An arginine on a helix of the target, the DUF3791 domain-containing protein from Adlercreutzia, forms a salt bridge with the starting antibody Fv. The site extends from there across neighbouring helices and loops. No experiment stands behind the structures or affinity changes described here; all are computed predictions.

Target sequence: MAKSPEQLSVLLGTATLPGLFERLGFTEPCQIEEFYASNFYELLRNPDSGLWHLSSAALADLYRQEVERGFFDDPEEQS

Starting antibody: VH: QITLKESGPTLVKPTQTLTLTCTFSGFSLSTIGLEVSWIRQPPGKALEWLASIFYSDYKDYNPSLKSRLTVTKDTSKNQVVLTMTNMDPVDTATYYCARTYRGGFDYWGQGTLVTVSS VL: DIQMTQSPSSLSTSVGDRVTITCRASQDIIINLAWYQQKPGKAPKLLIYDASNLQSGVASRFSGSGSGTDFTFTISSLQPEDVATYFCQQDFSILPTFGQGTKLEIK

A model of the two together, with the target as the first chain:
Amino acid sequence: MAKSPEQLSVLLGTATLPGLFERLGFTEPCQIEEFYASNFYELLRNPDSGLWHLSSAALADLYRQEVERGFFDDPEEQS
Amino acid sequence: QITLKESGPTLVKPTQTLTLTCTFSGFSLSTIGLEVSWIRQPPGKALEWLASIFYSDYKDYNPSLKSRLTVTKDTSKNQVVLTMTNMDPVDTATYYCARTYRGGFDYWGQGTLVTVSS
Amino acid sequence: DIQMTQSPSSLSTSVGDRVTITCRASQDIIINLAWYQQKPGKAPKLLIYDASNLQSGVASRFSGSGSGTDFTFTISSLQPEDVATYFCQQDFSILPTFGQGTKLEIK
């Protein structure tokens, strides 16, 4: 199921990101700002990355990796 | 085909530690984005999530039970192990392991009834 | 904690009837809701994820709808094999929680 960048932006803003931020425990605006500036978010918003198919729990796990290690495991590279 | 199966004791005494093993096949916990969870169901009551362990070895625990729970995995054996300390009769339930993908528990083991009594 | 309340607690109806079950979350969970079927002595079976998406291999008579706090599960035409308990589960927070279930029987 392909999505345009505009369709994906709406899906992320209304369905995916609120649950993701909840799971990540964001309480400060700076945490949200850091997320939007991250390489993770840049790939998540790209329809071709395939990340938008993952659950909020899986996305949270991957984002925590980027925060800890500076990179995250890309599902597209493994499968 | 994907299967999961719980194994361990079916009867424990109060204060004892319960150890359950989930052995699964048809998928690996090395697959990015997968997690295995433990869920229990007291007789006639709602399901209660206990813990999850991710392919990355990240772990989540039910906050009300966190001090009593430990979850670990052995990816090479396709096993996840739950340990729950200080068992009490209220912990009598059927214990399931399940795979999580896309935000749902899409495959479940058959469950194992664990009875906690003197 | 997010509490999930189902209605009705039990339902008895006829083969071929339309069945509707509702689930209410104590706070906004967007669409992060799943529906399960559980037959006596068996593990739950996932039917619907993300409120409205049918799991692979699940019959098309099952459907889900809703967002926010109010969700609906529908069986368009009840079949004999649909006798079971049905329950919802939210996946919005780090603590997934389940409804108490709706027991469905045939008259």

Numbering is sequential along each chain and follows no antibody scheme. The salt bridge joins target Arg23 to light-chain Asp91, while the heavy-chain loops CDR-H1 and CDR-H2 meet target residues from Ala57 to Gln78. Each variant is made from and compared with the best design so far, called the parent.

## Variant 1

What happens with histidine in place of heavy-chain Ile32 (CDR-H1) and arginine in place of heavy-chain Ser56 (CDR-H2)?

Result: Predicted affinity decreases sharply. In the parent, Ile32 rests against target Asp73, Pro75 and Gln78, and Ser56 hydrogen-bonds to target Asp61. The variant cannot be placed reliably, and neither mutation can be blamed alone. Both are dropped.

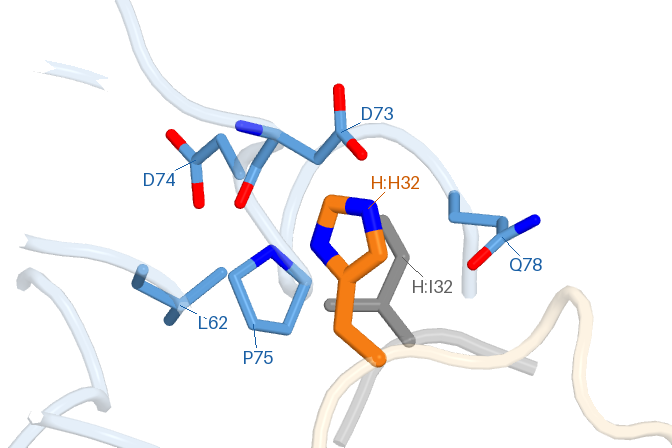
Histidine (orange) in place of heavy-chain Ile32 (gray), overlaid on the parent's pose, with target Asp73, Pro75 and Gln78 (blue). Only one of the repeated predictions is pictured each time, with dashes for its possible hydrogen bonds; only those that persist from model to model count as bonds in the text.

## Variant 2

What about tyrosine in place of heavy-chain Ile32, with leucine in place of heavy-chain Arg102 (CDR-H3)?

Result: Predicted affinity decreases steeply, so the parent stays. No dependable pose emerges. Arg102 only grazes target His53 and Ser55 in the parent, so crowding by tyrosine near target Pro75 is plausible, though this pair cannot establish it.

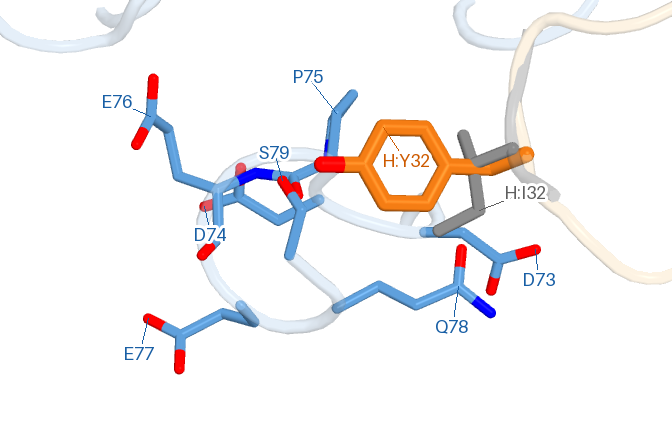
Tyrosine in place of heavy-chain Ile32, overlaid on the parent's pose, with target Asp73 through Ser79.

## Variant 3

How does glutamine in place of light-chain Asn32 (CDR-L1) fare?

Result: Predicted affinity is essentially unchanged. Asparagine brushes target Ala15, whereas the longer glutamine hydrogen-bonds to target Ser56. Heavy-chain Tyr101 also settles against target Leu54. These contacts bring no clear benefit, and the parent stays.

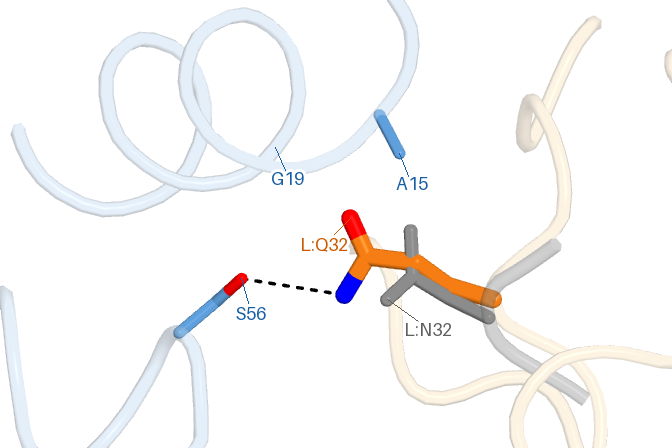
Glutamine in place of light-chain Asn32, with target Ala15, Gly19 and Ser56.

## Variant 4

What does threonine in place of heavy-chain Arg102 do?

Result: Predicted affinity increases, making this the new parent. Where arginine skims target His53 and Ser55, heavy-chain Thr102 and Tyr101 now both form backbone-to-backbone hydrogen bonds with Ser55. Tyr101 also packs against target Leu54. The smaller side chain probably lets the loop approach more closely.

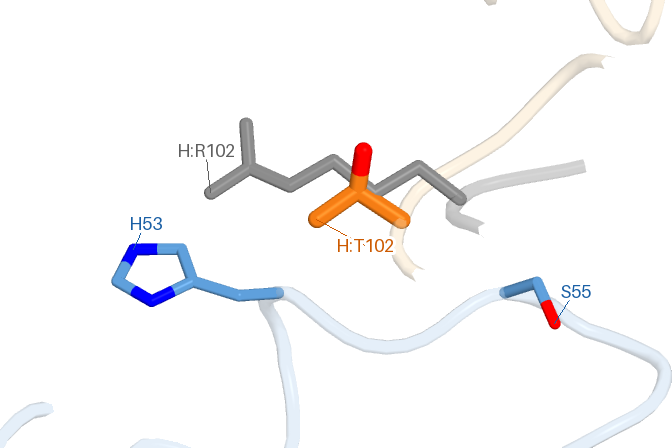
Threonine in place of heavy-chain Arg102, with target His53 and Ser55.

## Variant 5

What follows from lysine in place of heavy-chain Tyr55 (CDR-H2) and leucine in place of heavy-chain Thr100 (CDR-H3)?

Result: There is a large decrease in predicted affinity, and both mutations are discarded. The parent's Tyr55 lies against target Leu62 and Asp73 and hydrogen-bonds to Gln65 and Asp73, while Thr100 hardly reaches target Ser55. Tyrosine has more to lose, but the variant's placement is too uncertain to interpret.

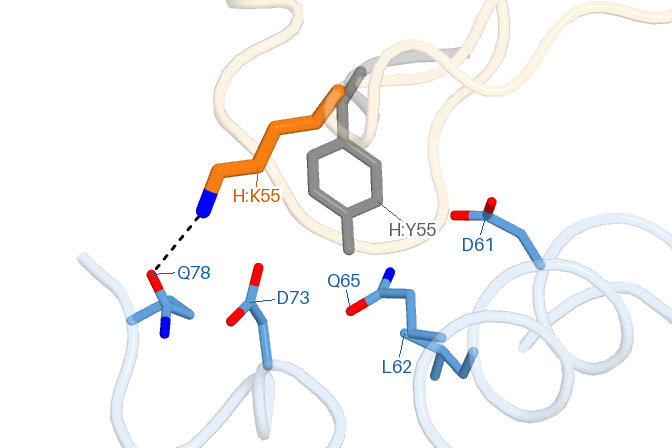
Lysine in place of heavy-chain Tyr55, with target Leu62, Gln65, Asp73 and Gln78.

## Variant 6

And lysine in place of heavy-chain Tyr55 by itself?

Result: Predicted affinity again decreases sharply, without a trustworthy pose, so this mutation suffices for the loss and is rejected. Although lysine could attract target Asp73, its charge apparently cannot replace the ring's packing and the hydroxyl's hydrogen bonding.

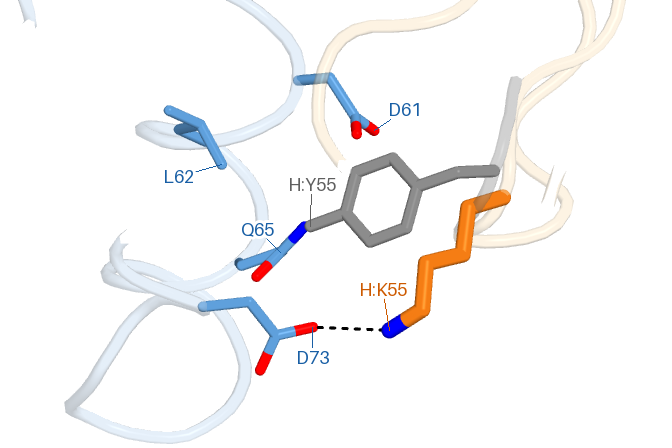
Lysine in place of heavy-chain Tyr55, with target Asp61, Leu62, Gln65 and Asp73.

## Variant 7

What is the effect of aspartate in place of heavy-chain Ser56?

Result: Predicted affinity decreases greatly, and serine stays. The complex cannot be modelled with confidence. A likely reason is that serine can donate a hydrogen bond to target Asp61, whereas aspartate confronts it with another negative charge.

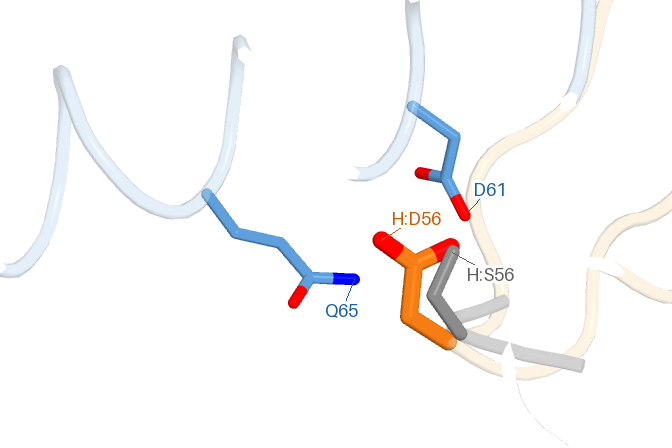
Aspartate in place of heavy-chain Ser56, overlaid on the parent's pose, with target Asp61 and Gln65.

## Variant 8

How does the design respond to serine in place of heavy-chain Tyr101 (CDR-H3)?

Result: Predicted affinity decreases, so tyrosine is retained. Packing against target Leu54 disappears, and the backbone hydrogen bond with target Ser55 fades to a slight touch. Light-chain Ile30 also loses contact with target Ala15. The ring may help hold its loop in position.

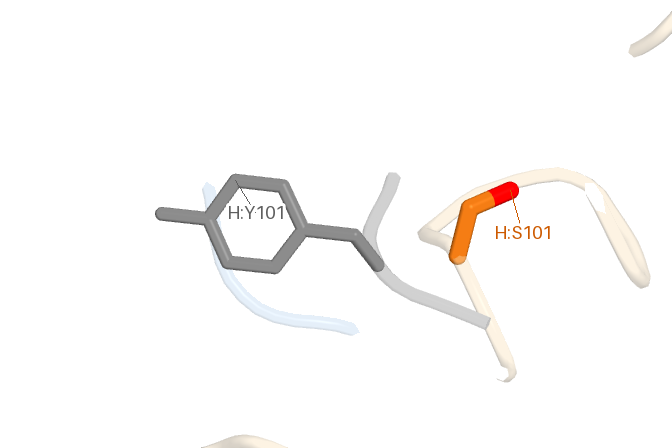
Serine in place of heavy-chain Tyr101, with the parent overlaid on the variant's pose.

## Variant 9

What comes of histidine in place of heavy-chain Thr102, plus phenylalanine in place of light-chain Ile30 (CDR-L1)?

Result: Predicted affinity holds about level, and neither is adopted. Histidine trades the backbone bond with target Ser55 for packing against target His53 and a hydrogen bond to its backbone. Phenylalanine keeps isoleucine's contact with target Pro18 but loses Ala15, while heavy-chain Ile32 gains target Leu62. Gains and losses may cancel.

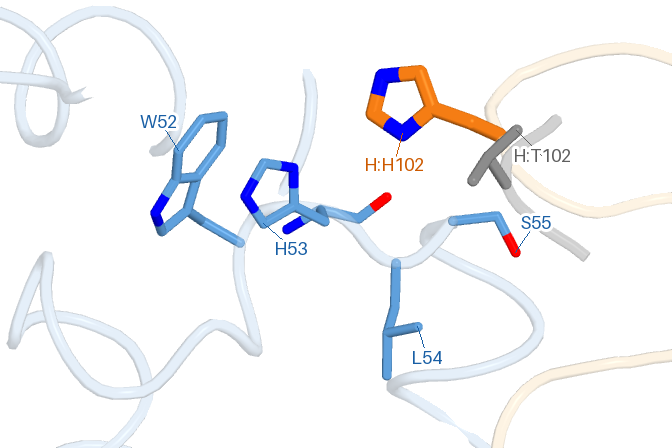
Histidine in place of heavy-chain Thr102, with target Trp52 through Ser55.

## Variant 10

What about leucine in place of heavy-chain Tyr55?

Result: A steep decrease in predicted affinity leaves the parent standing. No reliable pose is found. Leucine is hydrophobic, but its side chain cannot hydrogen-bond to target Gln65 or Asp73. Together with lysine, it suggests that this spot needs both a broad packing surface and a polar tip.

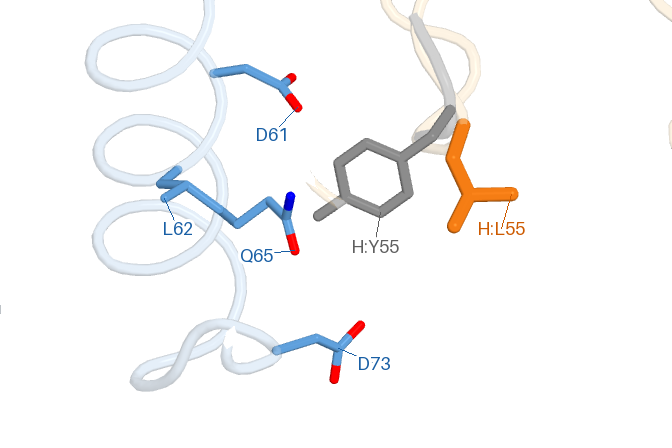
Leucine in place of heavy-chain Tyr55, with target Leu62, Gln65 and Asp73.

## Variant 11

How do glutamine in place of heavy-chain Glu35 (CDR-H1) and threonine in place of heavy-chain Ser56 fare?

Result: Predicted affinity decreases sharply, and both are dropped. Glutamine, like glutamate, only grazes target Ala57. Threonine keeps the hydrogen bond to target Asp61 and adds packing against Asp61 and Gln65. The contacts do not explain the loss, and either mutation could be responsible.

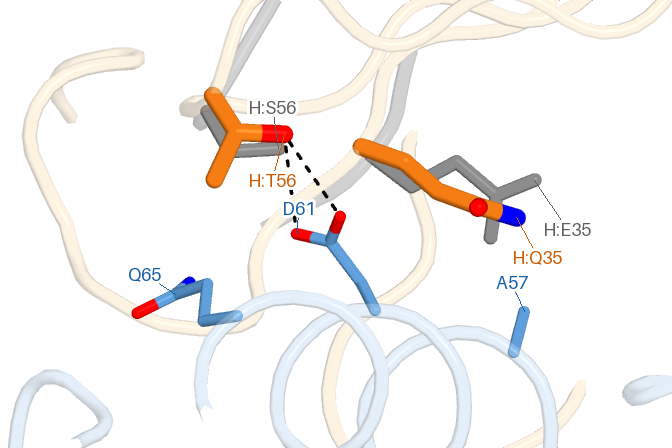
Threonine in place of heavy-chain Ser56 and glutamine in place of heavy-chain Glu35, with target Ala57, Asp61 and Gln65.

## Variant 12

What does serine in place of heavy-chain Ile32 do?

Result: Predicted affinity barely moves, so isoleucine stays. Serine preserves packing against target Asp73 and Pro75, adding hydrogen bonds to Gln65 and the Asp73 backbone. Heavy-chain Tyr101 gains a backbone hydrogen bond to target Ser55. Perhaps offsetting this, heavy-chain Tyr55 loses target Leu62 and exchanges its Gln65 hydrogen bond for packing.

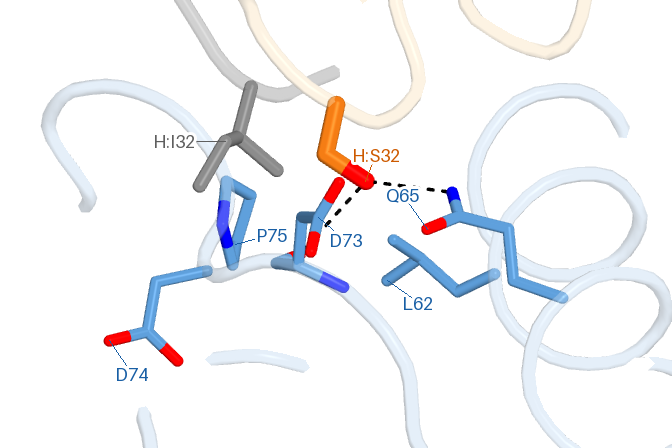
Serine in place of heavy-chain Ile32, with target Gln65, Asp73 and Pro75.

## Variant 13

And phenylalanine in place of heavy-chain Ile32?

Result: Predicted affinity decreases greatly, and the mutation is rejected. Its pose is uncertain, but the space beside target Asp73 and Pro75 may be too tight for a ring. That would fit the tolerated serine and the earlier pairs containing histidine or tyrosine here.

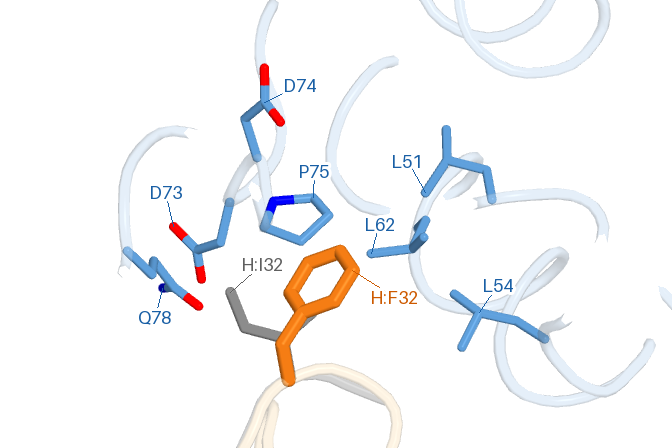
Phenylalanine in place of heavy-chain Ile32, with target Leu62, Asp73, Pro75 and Gln78.

## Variant 14

What happens with threonine in place of light-chain Ile94 and leucine in place of light-chain Pro96, both in CDR-L3?

Result: Predicted affinity increases, and both are carried forward. Isoleucine's packing against target Arg23 dwindles to a light touch with threonine, while leucine just reaches Arg23 where proline has no steady contact. Heavy-chain Ile32 gains target Leu62. These shifts do not clearly explain the gain, and neither mutation can be credited alone.

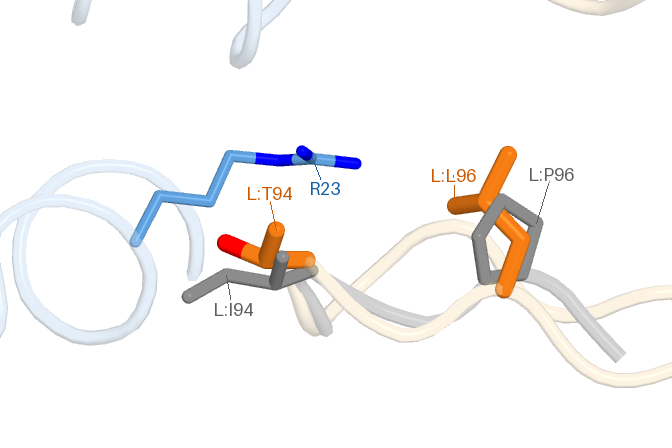
Threonine in place of light-chain Ile94 and leucine in place of light-chain Pro96, with target Arg23.

## Variant 15

What follows from tryptophan in place of both light-chain Asp91 and Leu96 (CDR-L3)?

Result: Predicted affinity decreases steeply, so the parent stays. Trp96 lies against target Arg23, but Trp91 loses the backbone hydrogen bond to it, and heavy-chain Ile32 leaves target Leu62. Added bulk, or the loss of negative charge near the arginine, may be responsible.

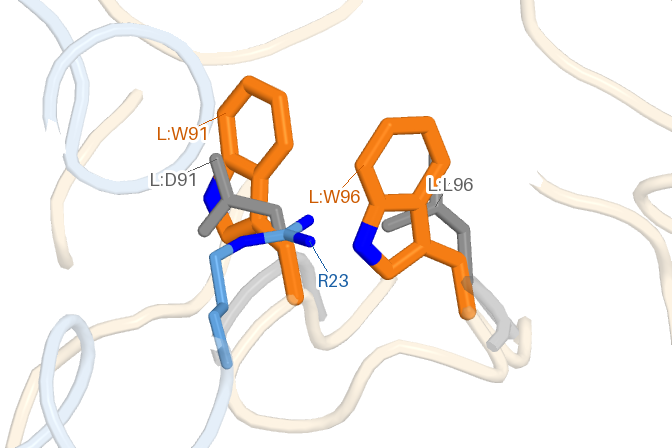
Tryptophan in place of light-chain Asp91 and Leu96, with target Arg23.

## Variant 16

How does glutamine in place of light-chain Asn32 fare in the current parent?

Result: Predicted affinity increases, and the mutation is kept. Asparagine brushes target Ala15 and Ser56, whereas glutamine hydrogen-bonds to Ser56. Heavy-chain Ile32 loses target Leu62. The same hydrogen bond brings no gain in variant 3, so its value may depend on the intervening mutations.

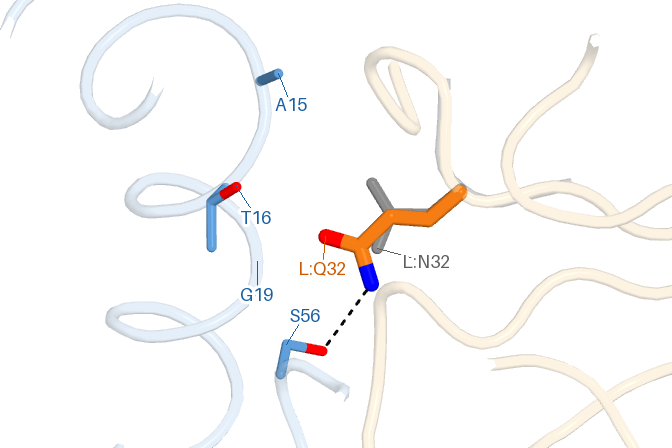
Glutamine in place of light-chain Asn32, with target Ala15, Thr16, Gly19 and Ser56.

## What the predictions favor

Variant 16 is the best design overall, carrying heavy-chain Thr102 and light-chain Gln32, Thr94 and Leu96. Predicted affinity increases greatly over the start, although the modelled interface is only moderately confident.

Final antibody: VH: QITLKESGPTLVKPTQTLTLTCTFSGFSLSTIGLEVSWIRQPPGKALEWLASIFYSDYKDYNPSLKSRLTVTKDTSKNQVVLTMTNMDPVDTATYYCARTYTGGFDYWGQGTLVTVSS VL: DIQMTQSPSSLSTSVGDRVTITCRASQDIIIQLAWYQQKPGKAPKLLIYDASNLQSGVASRFSGSGSGTDFTFTISSLQPEDVATYFCQQDFSTLLTFGQGTKLEIK

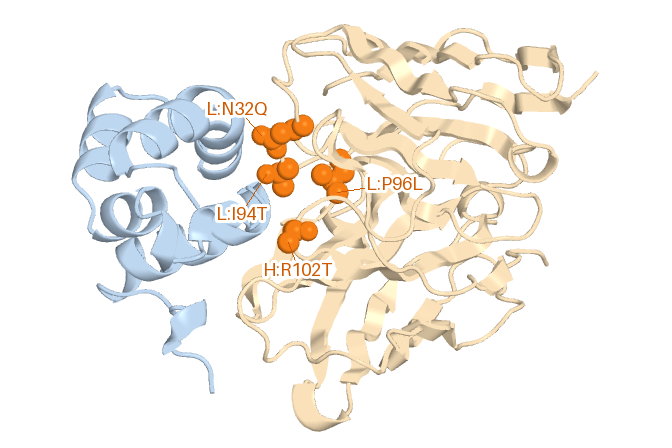
The final complex, with the target pale blue, the antibody pale orange and mutated side chains as orange spheres.

On the heavy-chain side, the predictions favor tyrosine at 55 against target Leu62, Gln65 and Asp73, a small hydrogen-bond donor, serine, at 56 beside target Asp61, and a tyrosine ring at 101 on target Leu54. Position 102 does better with threonine than arginine, and position 32 accepts isoleucine or serine.

On the light-chain side, they favor Thr94 and Leu96 as a pair and, in this background, glutamine at 32 reaching target Ser56. Light-chain Asp91 and Ser93 hold target Arg23 through backbone hydrogen bonds, while light-chain Ile30, Ile31 and Phe92 cover the target helix from Ala15 to Glu22, though Ile31, Phe92 and Ser93 are untested.

The predictions argue against rings at heavy-chain 32, lysine or leucine at heavy-chain 55, negative charge at heavy-chain 56 and serine at heavy-chain 101. They also disfavor heavy-chain Gln35 combined with Thr56, and paired tryptophans beside target Arg23, even though both variants add packing contacts.